# Mutating a nanobody against a PqqD family protein

Target, a PqqD family protein from Bacteria candidate phyla: MEESFKPRISCRFKIRQDIESWIGFFETRGVLTFNEAGAFIAGQMEGGKTIRQIGEAAKDRFPNMEDPMNEVISIAEQLKEAGLFE

Starting nanobody, numbered sequentially along its chain: QVQLVESGGGLVQAGDSLRLACAASGITVSRASVGWFRQAPGKEREYIARIYKGGSMLYYADSVKGRYTISRDNAKNTAYLQMNSLKPEDTANYYCAADERDSPGAKFIYAKYWGQGTQVTVSS

This is the structural model for those sequences.
Amino acid sequence: MEESFKPRISCRFKIRQDIESWIGFFETRGVLTFNEAGAFIAGQMEGGKTIRQIGEAAKDRFPNMEDPMNEVISIAEQLKEAGLFE
Amino acid sequence: QVQLVESGGGLVQAGDSLRLACAASGITVSRASVGWFRQAPGKEREYIARIYKGGSMLYYADSVKGRYTISRDNAKNTAYLQMNSLKPEDTANYYCAADERDSPGAKFIYAKYWGQGTQVTVSS
Repeated sequence: MEESFKPRISCRFKIRQDIESWIGFFETRGVLTFNEAGAFIAGQMEGGKTIRQIGEAAKDRFPNMEDPMNEVISIAEQLKEAGLFE
Repeated sequence: QVQLVESGGGLVQAGDSLRLACAASGITVSRASVGWFRQAPGKEREYIARIYKGGSMLYYADSVKGRYTISRDNAKNTAYLQMNSLKPEDTANYYCAADERDSPGAKFIYAKYWGQGTQVTVSS
């Protein structure tokens, strides 16, 4: 996935914190859950930021993350596969 | 040569817990998506859970949400499915599936590698 790509999650997909995990509600037959870093990264995918910019935001927010850019790309590709991008 | 071997199935009573294991060889679990499916006699195979590549994102079907937990142990190259509060309706053959591709397809049904299955039977 190109670093200049601007991912935009469908407006019908909402992320909220639950007791033990972050939950996205969109799939008709199930749910996606995220850890704290994953929820932050997915929350940046609102169409106004590139993959690179989201990676920089993740590095700033989670300075101990080993490879923020790779995690952003992995989440973006997996959300695209799940059909959750506009 | 990739192999996925399920274990941990058995006969239990309603309300019991079981933990299934999916031991992988020839594929690195931490660099792959791993999913669980189940199939009851006379029914279509049901996609029930997945741990996505990177591990920051998980999927659970509504039928098992809150009762099942998928996880992995990278040192043992093994994925697990913890099944709590089991019901007779959970009786099925359980399969693990895995794929290293970035886009293995929606609902994971077209995953490249599949195990042989482990039987779970829940009596009332």

All structures and binding effects here are computed, and only experiments could confirm them.

## 1. What happens when the nanobody's CDR3 takes Ser103 to Ala?

Prediction: Predicted affinity is essentially unchanged, so the starting design remains the parent, the best design so far. Ser103 only grazes target Glu81, while Ala103 hydrogen-bonds through its backbone to target Gln78, with no evident benefit.

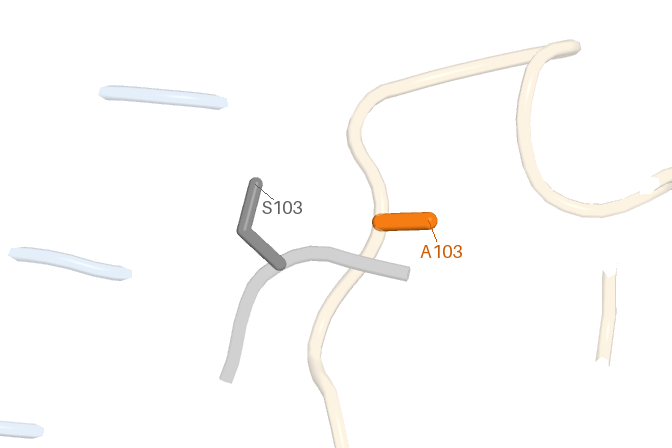
Ser103 to Ala, overlaid on the mutant's pose, with the old side chain gray, the new one orange and no target residue (otherwise blue) near enough to draw. Only one of the repeated predictions is pictured each time, with dashes for its possible hydrogen bonds; some don't hold up in repeat predictions, and the text doesn't count them.

## 2. How do Tyr52 to Asn, Gly54 to Ile, Tyr59 to Phe and Ser103 to His fare together?

Prediction: Predicted affinity decreases, and the parent stays. In its CDR2, Tyr52 rests against target Leu32 and Gln78, and Tyr59 against target Gly30 and Leu32. Losing the ring at 52 may cost packing, but the mutant cannot be placed reliably and no single mutation can be blamed.

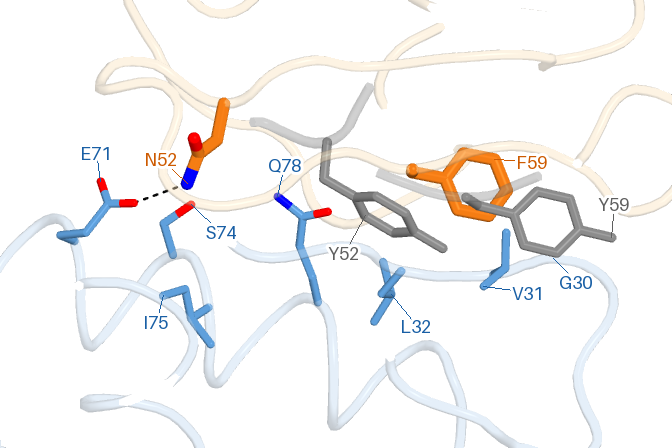
Tyr59 to Phe and Tyr52 to Asn, with target residues including Gly30, Leu32 and Gln78.

## 3. What does Asp102 to Glu do in CDR3?

Prediction: Predicted affinity holds steady, and Asp102 stays. The longer acid reaches target Ser74, where aspartate had no lasting contact. The backbones of binder Gly55 and Gly105 also gain hydrogen bonds to target Glu71 and Gln78, respectively. Such bonds may merely replace those made with water.

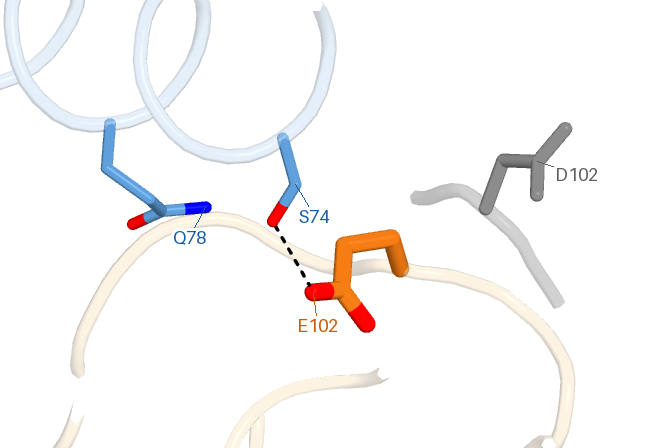
Asp102 to Glu, overlaid on the mutant's pose, with target Ser74 and Gln78.

## 4. What about Gly54 to Asn in CDR2?

Prediction: The mutation decreases predicted affinity and is dropped. Gly54 lies at the edge of target Glu71. The loop may need glycine's small size or flexibility, though the mutant's pose is too uncertain to tell.

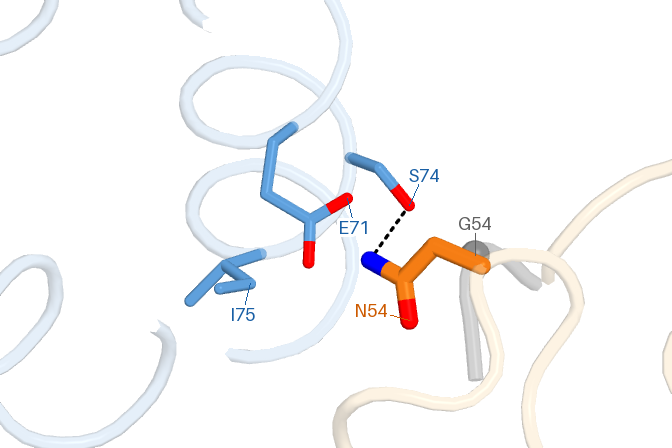
Gly54 to Asn, with target Glu71, Ser74 and Ile75.

## 5. How does Leu58 to Ser in CDR2 affect binding?

Prediction: Predicted affinity increases, and this mutant becomes the parent. Both residues form a backbone-to-backbone hydrogen bond with Thr33, on a target strand. That unchanged contact does not explain the gain; possibly a small polar side chain suits the spot better than a bulky hydrophobic one.

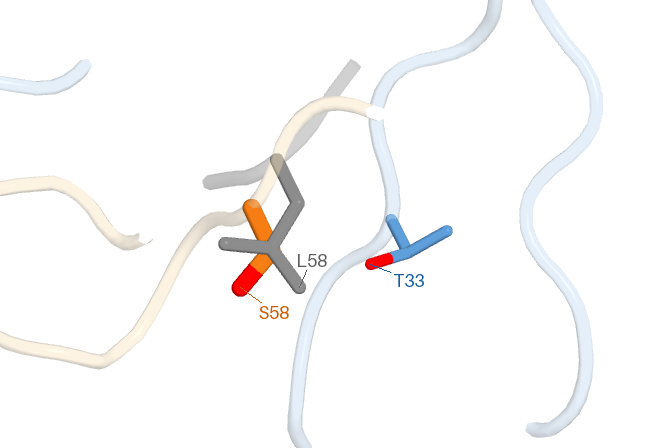
Leu58 to Ser, with target Thr33.

## 6. What follows from Pro104 to Leu in CDR3?

Prediction: Relative to the new parent, predicted affinity decreases, so proline stays. Pro104 sits against Glu81 on a target helix, whereas leucine only brushes target Gln78 and Glu81. In this loop, the compact ring appears to fit more closely.

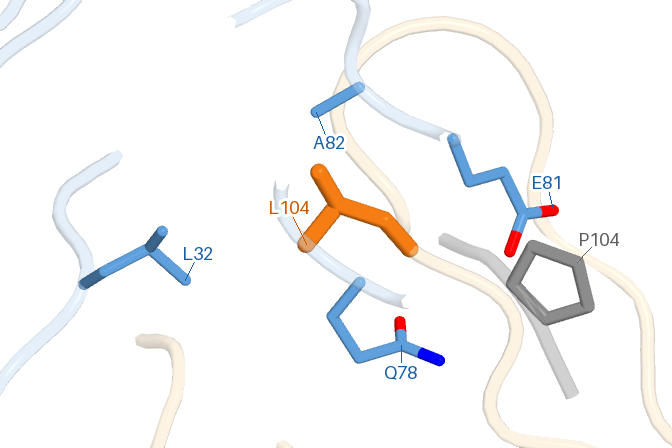
Pro104 to Leu, with target Leu32, Gln78, Glu81 and Ala82.

## 7. What does Ser103 to Leu do?

Prediction: There is little change in predicted affinity, and the parent stands. Serine's faint contact with target Gln78 becomes a backbone hydrogen bond, but binder Asp102 loses its own backbone bond to that residue. The two changes may cancel.

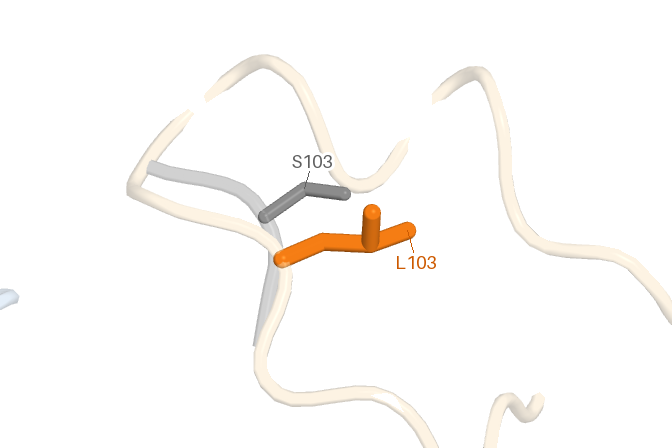
Ser103 to Leu, with no target residue near enough to draw.

## 8. How does Ala106 to Arg in CDR3 fare?

Prediction: Predicted affinity stays level, and alanine is retained. Ala106 skims target Glu27 and Thr28. Arginine could in principle pair with the glutamate, but it finds no stable partner on the target.

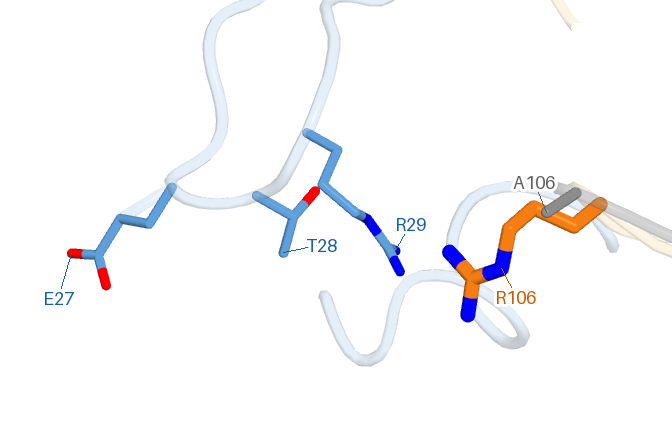
Ala106 to Arg, with target Glu27, Thr28 and Arg29.

## 9. What comes of combining Tyr52 to Leu, Gly55 to Pro, Ser58 to Val and Pro104 to Gln?

Prediction: Predicted affinity decreases sharply, and none is kept. The mutant replaces the rings lying against target Gln78 and Glu81, removes the serine opposite target Thr33 and puts a rigid proline into CDR2. Any of these could matter, and there is no trustworthy pose to inspect.

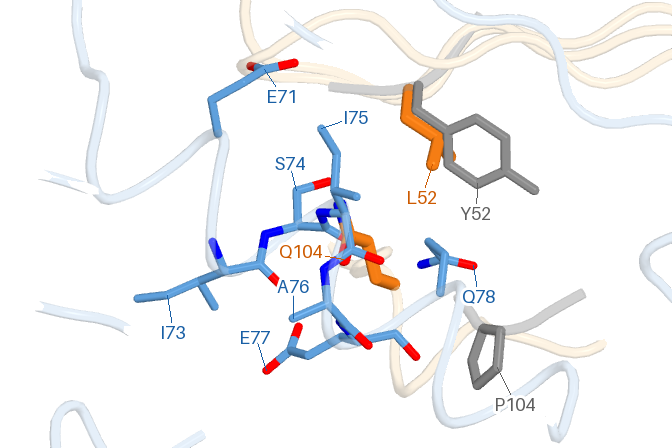
Tyr52 to Leu and Pro104 to Gln, overlaid on the parent's pose, with target residues including Ser74, Glu77 and Gln78.

## 10. What is the effect of Arg50 to Pro in CDR2?

Prediction: A large decrease in predicted affinity leaves the parent in place. Arg50 hardly reaches target Gln78, so lost contact seems an unlikely cause. Proline lacks a backbone NH and may distort the start of CDR2, although the mutant's placement is uncertain.

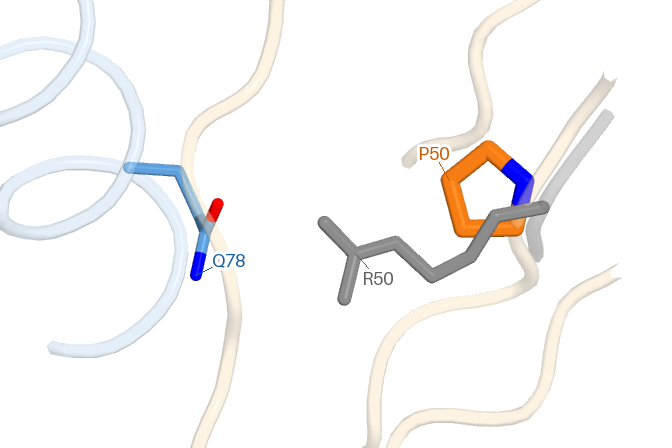
Arg50 to Pro, with target Gln78.

## 11. What happens with Tyr52 to His?

Prediction: Predicted affinity is about the same, and tyrosine stays. Packing against target Gln78 fades to light contact with it and Ser74, and binder Asp102 loses its backbone bond to Gln78. Perhaps in compensation, binder Lys53 settles against target Asn70, and the Gly105 backbone bonds to target Glu81.

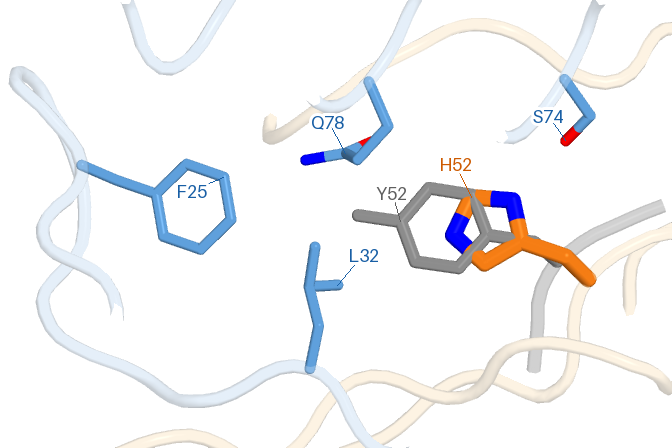
Tyr52 to His, with target Phe25, Leu32, Ser74 and Gln78.

## 12. How does Gly55 to Leu in CDR2 turn out?

Prediction: Predicted affinity decreases, so glycine remains. Either residue only grazes target Asn35 and Glu71, leaving the loss unexplained by contacts. The loop may favor a backbone shape that glycine adopts more easily.

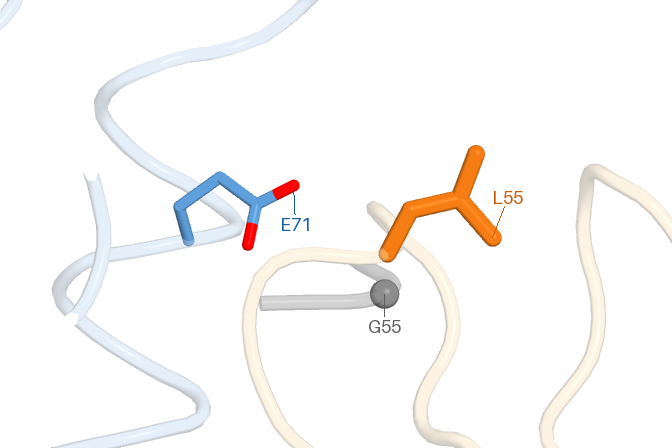
Gly55 to Leu, with target Glu71.

## 13. What does Ser58 to Asp do?

Prediction: Aspartate decreases predicted affinity, and serine is kept. The backbone bond with target Thr33 survives, but binder Asp102 loses its backbone bond to target Gln78. Polarity alone seems insufficient at 58, where a small, uncharged side chain may fit best.

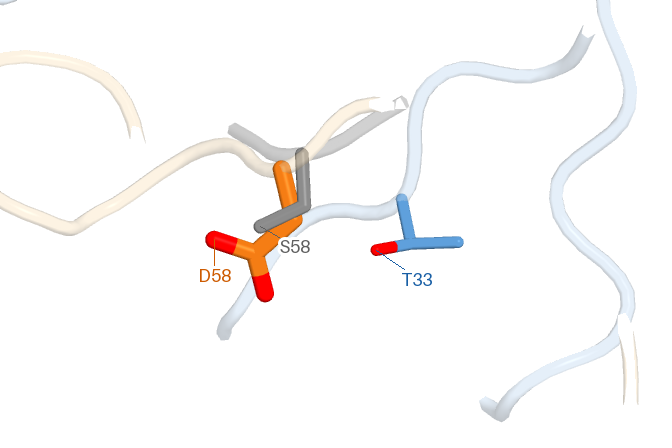
Ser58 to Asp, with target Thr33.

## 14. What about Arg31 to Gly, Arg50 to Gly, Gly54 to Ser and Gly55 to Leu together?

Prediction: Predicted affinity decreases, and the set is dropped. Ser54 and the Leu55 backbone gain hydrogen bonds to target Glu71. However, the salt bridge from CDR1 Arg31 to target Glu66 disappears, as do binder Asp102's bonds to target Ser74 and Gln78. These losses may outweigh the gains, and Leu55 is already unfavorable alone.

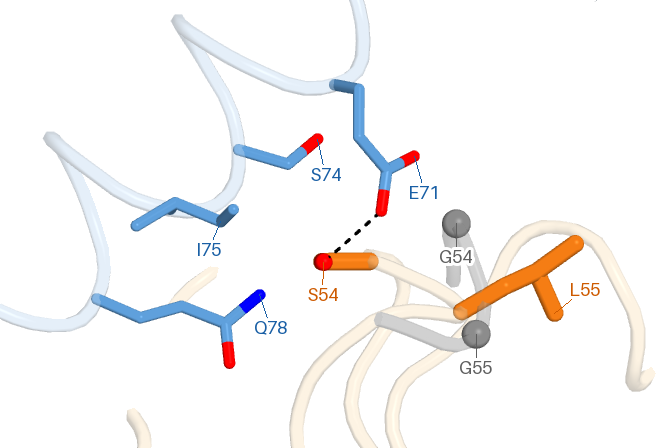
Gly54 to Ser and Gly55 to Leu, with target Glu71, Ser74, Ile75 and Gln78.

## 15. What comes of combining Tyr52 to Phe, Ser103 to Leu, Pro104 to Leu and Ile109 to Asp?

Prediction: Predicted affinity increases greatly, making this mutant the parent. Phe52 keeps tyrosine's contact with target Gln78 and also meets Leu32, a natural partner for a nonpolar ring. Leu104 lies against target Glu77 as well as Glu81. The Leu103 backbone bonds to target Gln78, which binder Asp102 now holds by its side chain instead of its backbone. CDR3 position 109 has no persistent target contact either way.

Alone, Leu103 is neutral and Leu104 unfavorable, so the gain may come from the other mutations or from their interplay.

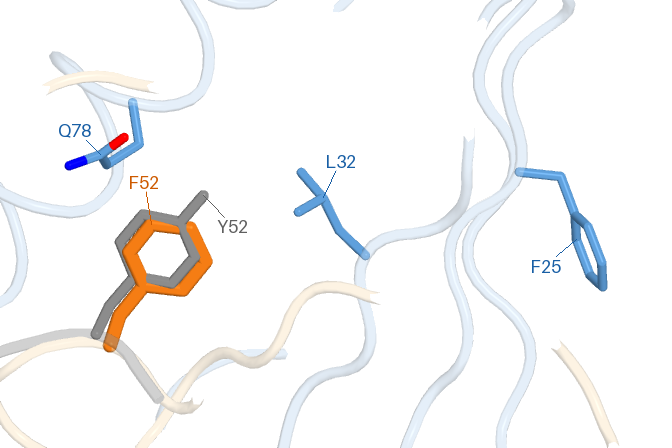
Tyr52 to Phe, with target Phe25, Leu32 and Gln78.

## 16. How do Phe52 to Tyr, Lys53 to Asp, Gly54 to Ser and Ser56 to Asn fare together?

Prediction: These CDR2 mutations decrease predicted affinity steeply and are discarded. Asp53 gains hydrogen bonds to target Ser74 and Gln78, and Asn56 gains one to target Asn35. Yet packing is lost between binder position 52 and target Leu32, and likewise between 56 and Glu71, Met57 and Ile75, and Tyr60 and Val31. The new polar bonds apparently cannot make up for the looser fit.

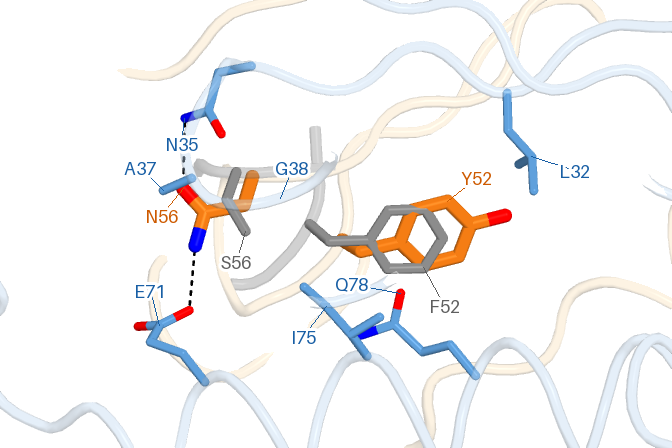
Ser56 to Asn and Phe52 to Tyr, with target residues including Leu32, Asn35, Glu71 and Gln78.

## What does this target want from a binder?

The best design is mutant 15, with predicted affinity far above the start. It carries Tyr52 to Phe, Leu58 to Ser, Ser103 to Leu, Pro104 to Leu and Ile109 to Asp.

Its sequence: QVQLVESGGGLVQAGDSLRLACAASGITVSRASVGWFRQAPGKEREYIARIFKGGSMSYYADSVKGRYTISRDNAKNTAYLQMNSLKPEDTANYYCAADERDLLGAKFDYAKYWGQGTQVTVSS

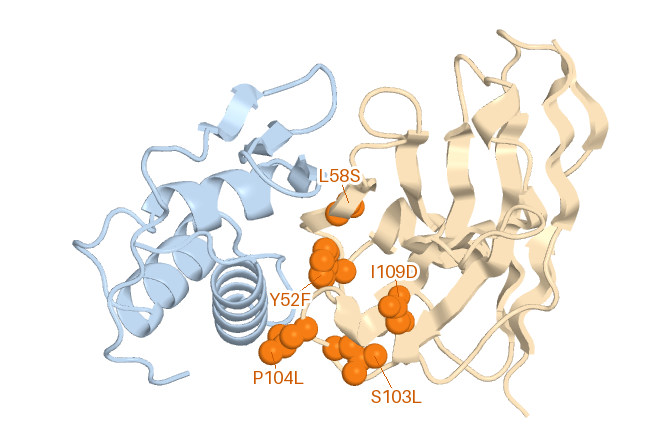
The final complex, with the target pale blue, the binder pale orange and mutated side chains as orange spheres.

The predictions favor backbone pairing along the target's strand and its flanks: binder Ser56, Ser58, Tyr60 and Asp62 meet target Asn35, Thr33, Val31 and Arg29, respectively. Small, neutral serine does best among the residues tried at 58. Aromatic and hydrophobic side chains, Phe52, Met57 and Tyr59, cover target Leu32. On the target helix, polar Ser56 and Asp102 of the binder hold Glu71, Ser74 and Gln78, supported by the CDR3 backbone, while Leu104 supplies packing but is favored only in combination.

The predictions argue against replacing binder Gly54 or Gly55, placing proline at 50 or aspartate at 58, and trading close packing for extra hydrogen bonds.